User: The target is the ribosomal processing cysteine protease Prp from a Clostridiaceae bacterium: MIEVRVSKWGGVCSLVVEGHAGAAPKGRDIVCAAASALVYALDGTLRAFGAVVEGGLSPGRAVIRCGDNDRVRTAFLVAAVGFAQLQASYPQFVRASFEGLSC
The starting design is a 91-residue minibinder: IFDDPLDEIIKELAEEMMEMVKEEGLESDESLLLGLEGFASAILPILKKLAEKEEEEEEEEEEEAEEAIRKAKKEVKKELRELIESIKEKG

The predicted pose of the binder on its target:
Amino acid sequence: MIEVRVSKWGGVCSLVVEGHAGAAPKGRDIVCAAASALVYALDGTLRAFGAVVEGGLSPGRAVIRCGDNDRVRTAFLVAAVGFAQLQASYPQFVRASFEGLSC
Amino acid sequence: IFDDPLDEIIKELAEEMMEMVKEEGLESDESLLLGLEGFASAILPILKKLAEKEEEEEEEEEEEAEEAIRKAKKEVKKELRELIESIKEKG
């Protein structure tokens, strides 16, 4: 199962993605691939903004933290919607929680 | 996540999306956000198409398997380009 946590607190937007979907063998797990794609896209967009992005991407775990402002918050909300759609399509493989994003 | 052969394909797709946005001169914050939204919405359908093509090519087992993957990537790029043009029309 992939667990996703998207949150905002203390003026920082955070994304944490952990685990593996297990929807198919390695190399064919499109659920895991979709989650990775959302992480890459968020990271790339934040860096294109010129924002300072903290965290790390490693096997089985991704962390992205970025100082909150209107564009950063919007980018995190877009990614959150993407993970919510993924959870809706594959509820047995993805669990996503969202906190503090309505700011 | 991030320990799968698909990760290289995913990284290339994300980079090409960013390059297409820059190539079209859509470097504004709004354009970048619209691109992110489009990519996030399209990524699962695109990956499903790639997985379907990989299943067909496994039965053939030739260098054509690499070409089929290239062709699938080209189809993905085409879909991303259409998305970017849609963003341009919305402003």
Where does it sit?

Model: Every structure and binding outcome here is computed, not measured. The binder's opening loop lies against target residues V17, G19, S36 and L57 to G60. Helix 1 runs past target A33, A37 and Y40, while helix 2 covers a largely nonpolar surface stretching from target I30 to F49 and V78.

User: Does a candidate with M to L at position 18 and D to P at position 29 improve or spoil binding?

Model: It is predicted to do neither, so the start remains the running best. Either residue at 18 rests on target G44. Proline at 29 still touches target R71 but gives up the salt bridge and the contact with F49, suggesting neither is essential.

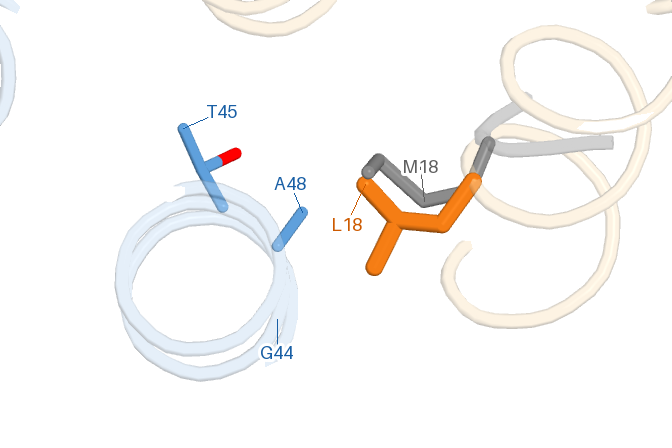
M to L at position 18, with the old side chain gray, the new one orange, and target G44, T45 and A48 blue. Only one of the repeated predictions is pictured each time, with dashes for its possible hydrogen bonds; the text counts only contacts that most of the models share.

User: Would F to L at position 2, M to L at 18, A to V at 65 and G to Q at 91 tighten or loosen the grip?

Model: Tighten it, by prediction, and all four carry forward. L2 keeps most of phenylalanine's contacts, loses target V39 and adds a backbone hydrogen bond to S36. L18 stays on target G44, while binder V65 and Q91 make no lasting contact. No single substitution can be credited.

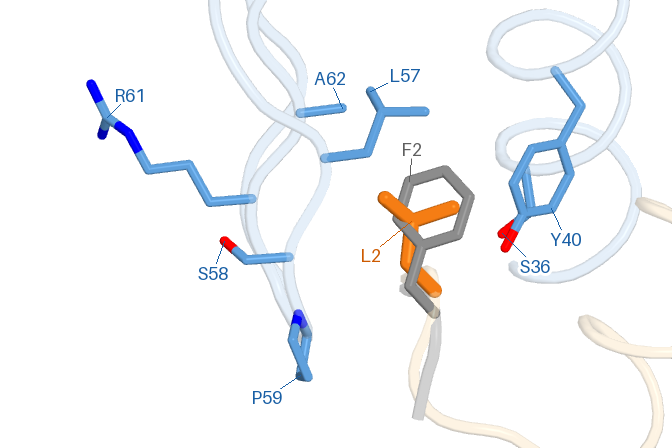
F to L at position 2, among target S36, Y40, L57 and A62.

User: What is the net effect of D to W at position 29?

Model: A predicted net loss. Tryptophan still meets target F49 and R71, without the salt bridge. Since proline also lacks that bridge, bulk is the likelier problem.

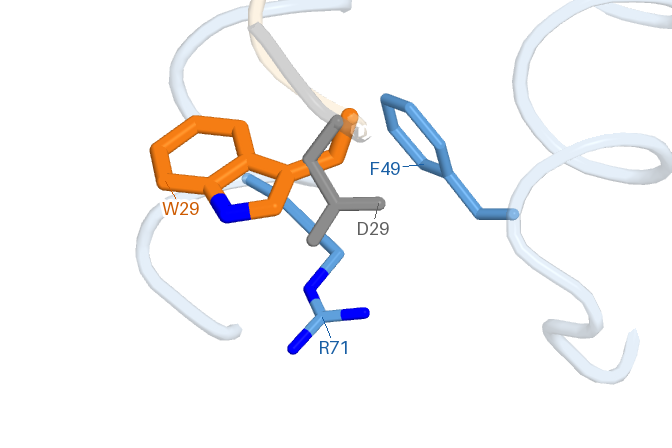
D to W at position 29, beside target F49 and R71.

User: If the running best acquires I to D at position 1, K to H at 11 and L to I at 36, which way does binding move?

Model: Far downward, most likely, with no reliable placement of the binder. Previously, I1 touches target I2 and V17, K11 lies on target Y40, and L36 nestles between target L42 and V78. Charge in a nonpolar spot may hurt, but the substitutions cannot be separated.

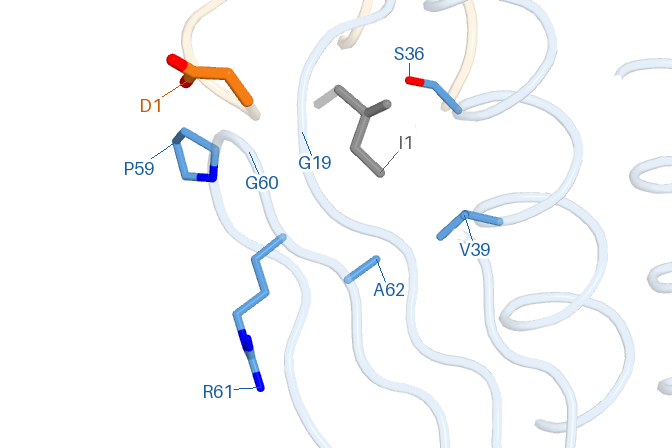
I to D at position 1, overlaid on the earlier pose near target G19, S36 and G60.

User: Does A to N at position 40 improve or spoil binding?

Model: It greatly improves predicted binding and joins the running best. Alanine on helix 2 only grazes target L38, whereas asparagine settles against it, and binder L44 gains target L38 and G82. The longer side chain probably fills a gap.

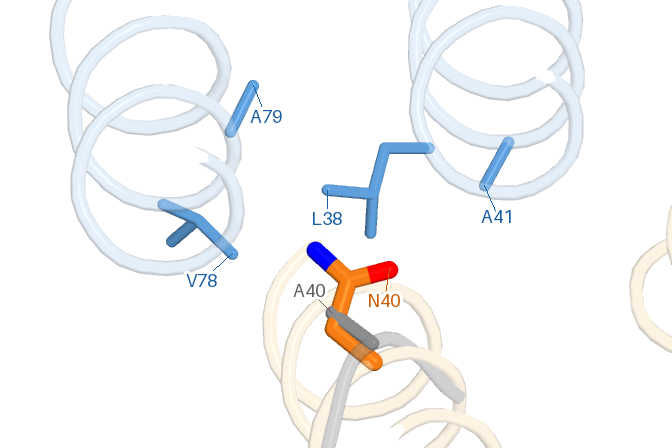
A to N at position 40, near target L38, A41 and V78.

User: Would L to I at position 47 tighten or loosen the grip?

Model: Loosen it sharply, in the model. Isoleucine keeps target I30 and A34 and adds A33, but binder L44 leaves target L38 and binder I10 leaves target Y40. The new shape may disturb the surrounding fit.

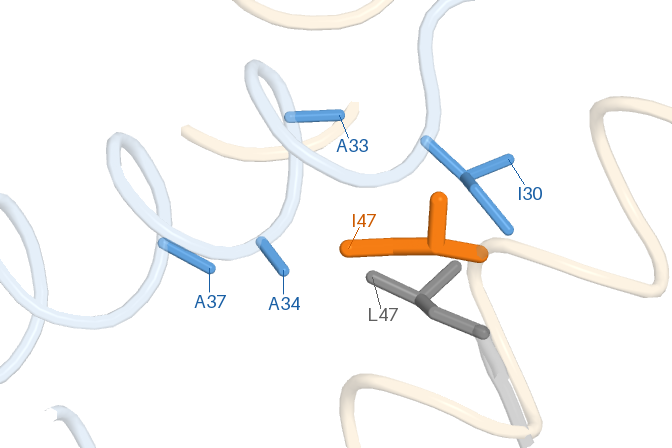
L to I at position 47, against target I30, A33 and A34.

User: What is the net effect of L to Q at position 36, E to A at 37 and E to M at 60?

Model: None is predicted, so the running best stands. Q36 loses target L42 but hydrogen-bonds to the backbone of A75, perhaps offsetting the cost of burying an amide. Position 37 still skims target V78, and the backbone at 60 still bonds to target R28.

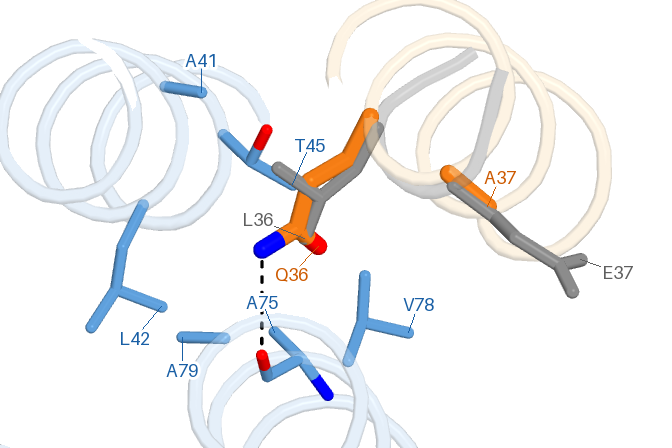
L to Q at position 36 and E to A at 37, near target L42, A75 and V78.

User: With D to E at position 29 and E to M at 60, where does binding go?

Model: Probably nowhere; the prediction stays flat. The longer acid preserves the salt bridge to target R71, and the bond from 60 to target R28 needs only backbone.

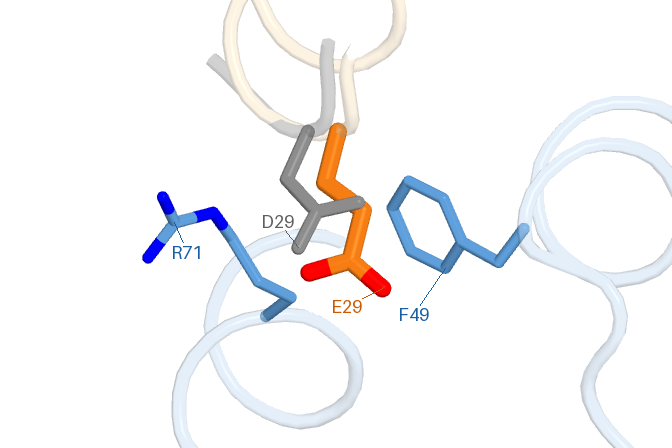
D to E at position 29, beside target F49 and R71.

User: Do M to I at position 17 and E to V at 62 improve or spoil binding?

Model: They are expected to spoil it. I17 loses methionine's light touch on target A41 and T45. V62 stays on target G27 and R28 but removes a negative charge near that arginine. Either could matter.

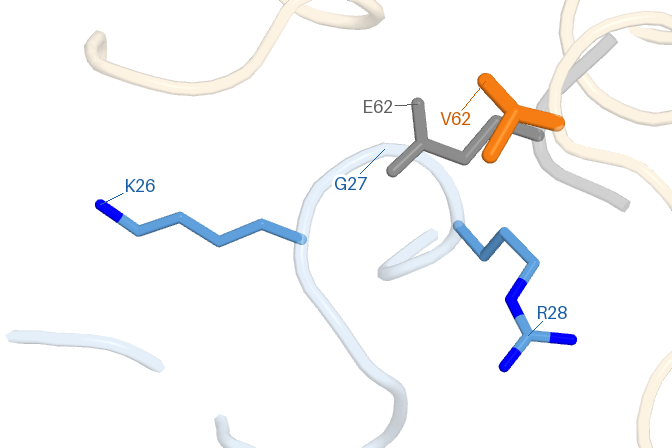
E to V at position 62, near target K26, G27 and R28.

User: Would L to M at position 2 and L to W at 44 tighten or loosen the grip?

Model: Loosen it greatly, by prediction. M2 trades target S58 and A62 for V39. W44 leaves target L38 and G82 for A34 and Y90, suggesting its ring cannot fit where leucine sits.

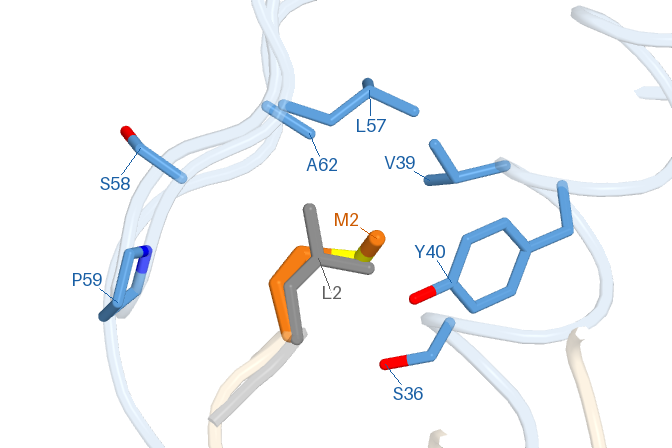
L to M at position 2, among target S36, V39, Y40 and L57.

User: What is the net effect of L to F at position 33 and E to M at 58?

Model: A large predicted loss. L33 touches target F49, T74 and A75, but phenylalanine retains only T74. Position 58 has no stable contact either way, so a poorly fitting ring is the likelier cause.

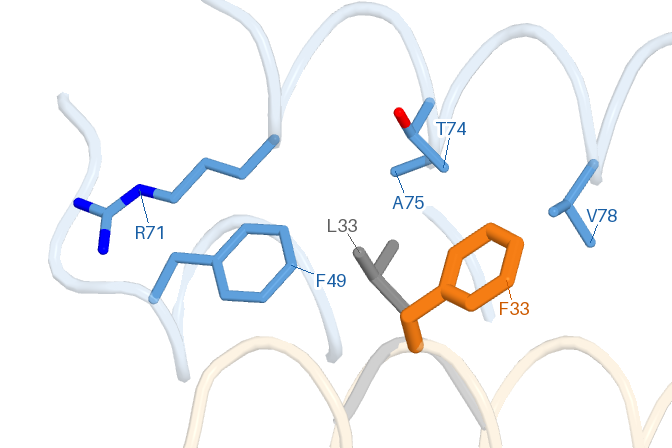
L to F at position 33, near target F49, T74 and A75.

User: Given L to Y at position 18 and N to M at 40, which way does binding move?

Model: Steeply downward in the prediction, which finds no dependable bound arrangement. L18 sits on target G44 and N40 on target L38, so larger side chains might crowd either spot.

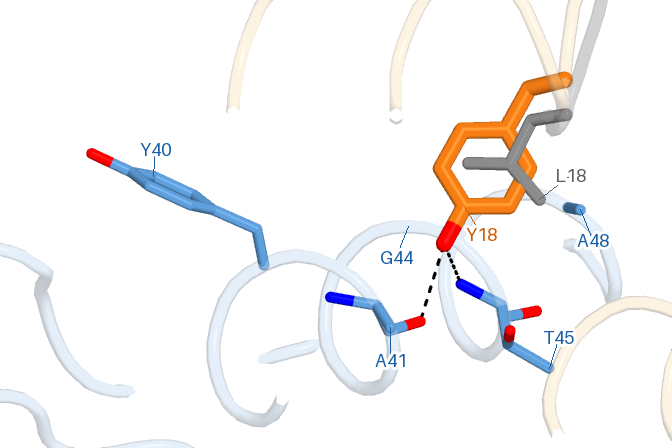
L to Y at position 18, near target Y40, G44 and A48.

User: Does a candidate with I to P at position 1, D to A at 7 and E to M at 54 improve or spoil binding?

Model: It improves modelled binding and becomes the running best. P1 keeps target V17 and the backbone bond to G60, gaining E18 but losing the bond to G19. A7 gives up a hydrogen bond to target S36, while M54 adds target R28. Binder D4 also bonds to the backbone of target D29. Which change pays is unclear.

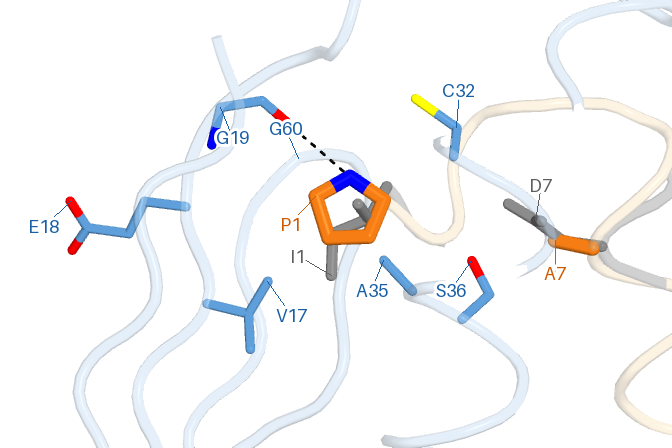
I to P at position 1 and D to A at 7, near target V17, E18, S36 and G60.

User: On this background, would L to I at position 47 tighten or loosen the grip?

Model: Loosen it sharply again, the prediction says. Both side chains touch target I30 and A34, so the contacts do not explain the loss.

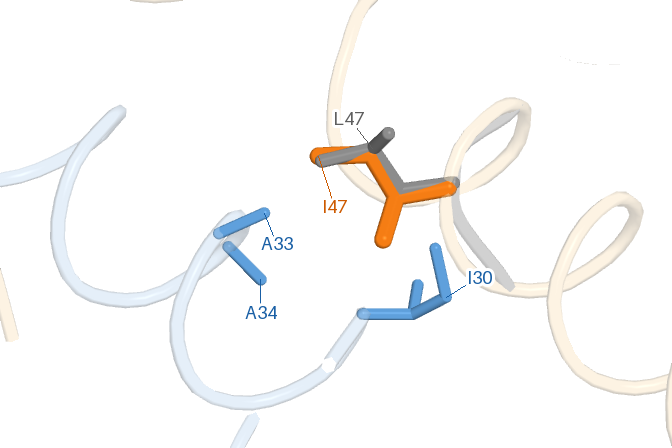
L to I at position 47, beside target I30, A33 and A34.

User: What is the net effect of I to M at position 10 and A to G at 51?

Model: A predicted net gain, and both are kept. Flexible M10 on helix 1 reaches target A33 as well as A37. G51 eases off target I30, which binder L6 now touches. Together they may let the helices settle better.

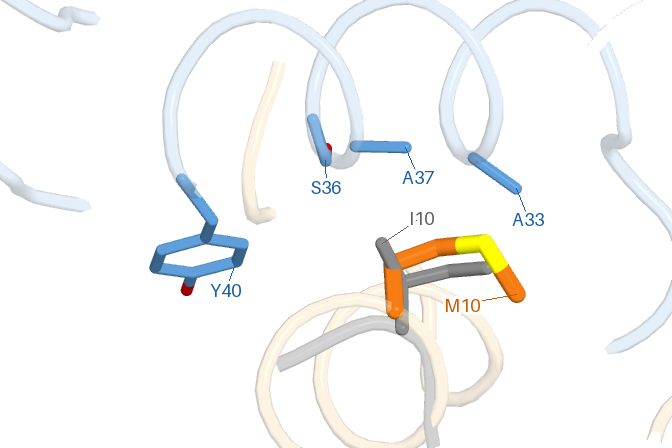
I to M at position 10, near target A33, A37 and Y40.

User: If a candidate takes D to E at position 29, L to Q at 36, E to M at 60 and E to S at 61, where does binding go?

Model: Far downward, as computed. E29 loses target F49 and R71, Q36 holds only target V78, and neither 60 nor 61 makes lasting contact. The first three substitutions appear in earlier neutral candidates, so their tolerance seems to depend on context.

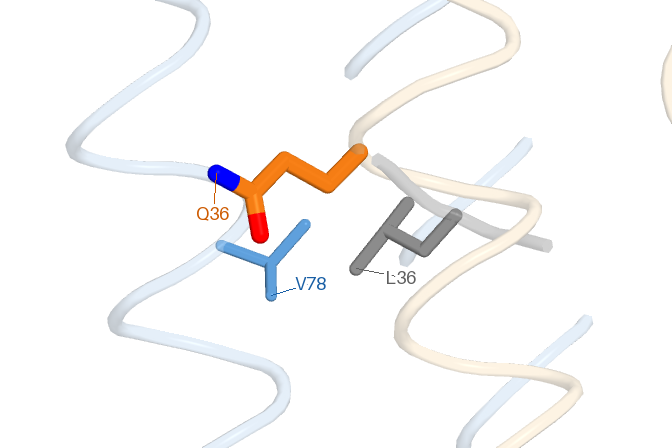
L to Q at position 36 near target V78, with the old binder overlaid on the new pose.

User: Do D to L at position 3, L to Y at 6 and L to M at 44 improve or spoil binding?

Model: They are predicted to spoil it. Y6 gains a hydrogen bond to the backbone of target G27, but L3 loses one to target H20, and binder P1 loses its bond to target G60. M44 shifts off target A34 and L38. These losses plausibly outweigh the gain.

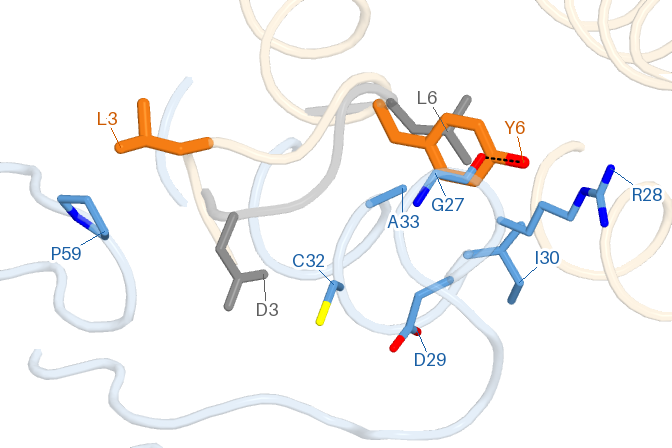
L to Y at position 6 and D to L at 3, near target G27, I30 and P59.

User: Would L to V at position 47 and E to Y at 60 tighten or loosen the grip?

Model: Neither, by prediction. V47 exchanges target A33 and A34 for I30, and the backbone of Y60 bonds to target R28. Valine branches like isoleucine, so branching alone seems not to explain isoleucine's penalty.

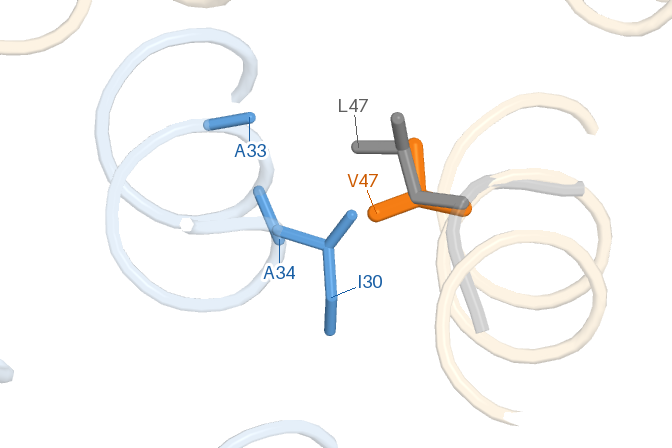
L to V at position 47, beside target I30, A33 and A34.

User: What is the net effect of I to G at position 43 and E to I at 60?

Model: No net effect is expected, and neither is kept. Glycine drops the contact with target A37, which is apparently dispensable, while position 60 still just brushes target R28.

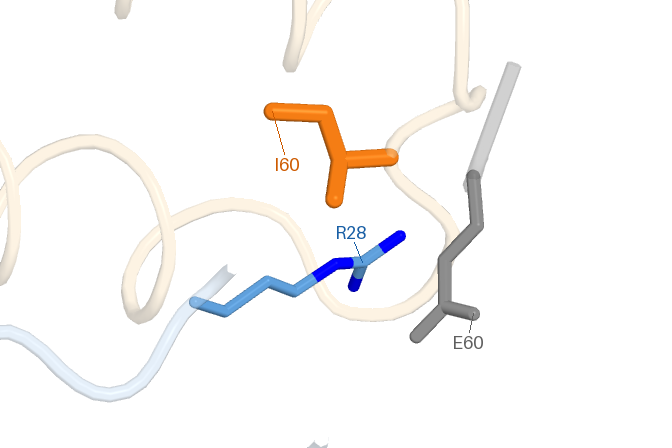
E to I at position 60, near target R28.

User: Which design is best overall?

Model: The candidate that adds M10 and G51, predicted to bind far better than the start, with a confidently modelled interface: PLDDPLAEIMKELAEEMLEMVKEEGLESDESLLLGLEGFNSAILPILKKLGEKMEEEEEEEEEEVEEAIRKAKKEVKKELRELIESIKEKQ

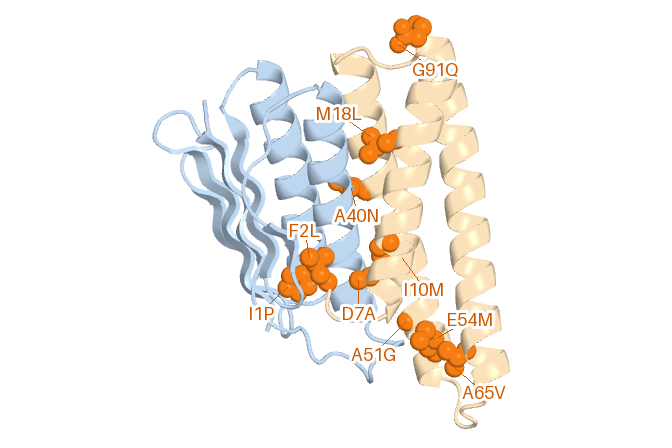
The final complex, with the target pale blue, the binder pale orange and side chains changed from the start as orange spheres.

User: What does this target want from a binder?

Model: The predictions favor moderately sized, mostly nonpolar side chains against its alanine-rich surface. On helix 2, that means L33 against target F49 and A75, L36 against target L42 and V78, and L44 and L47 around target A34. Polar N40 against target L38 gives the clearest single gain.

They also favor an opening loop of P1, L2 and D3, hydrogen-bonded to target G60, S36 and H20 respectively, and M10 across target A33 and A37, though that evidence comes from grouped substitutions. An acid at binder position 29 suits target R71 but seems optional.

They disfavor isoleucine at 47 and tryptophan at 29. Grouped substitutions also caution against aromatic rings at 18, 33 and 44, methionine at 40, an acid at 1, and assuming that substitutions tolerated in separate candidates stay harmless together.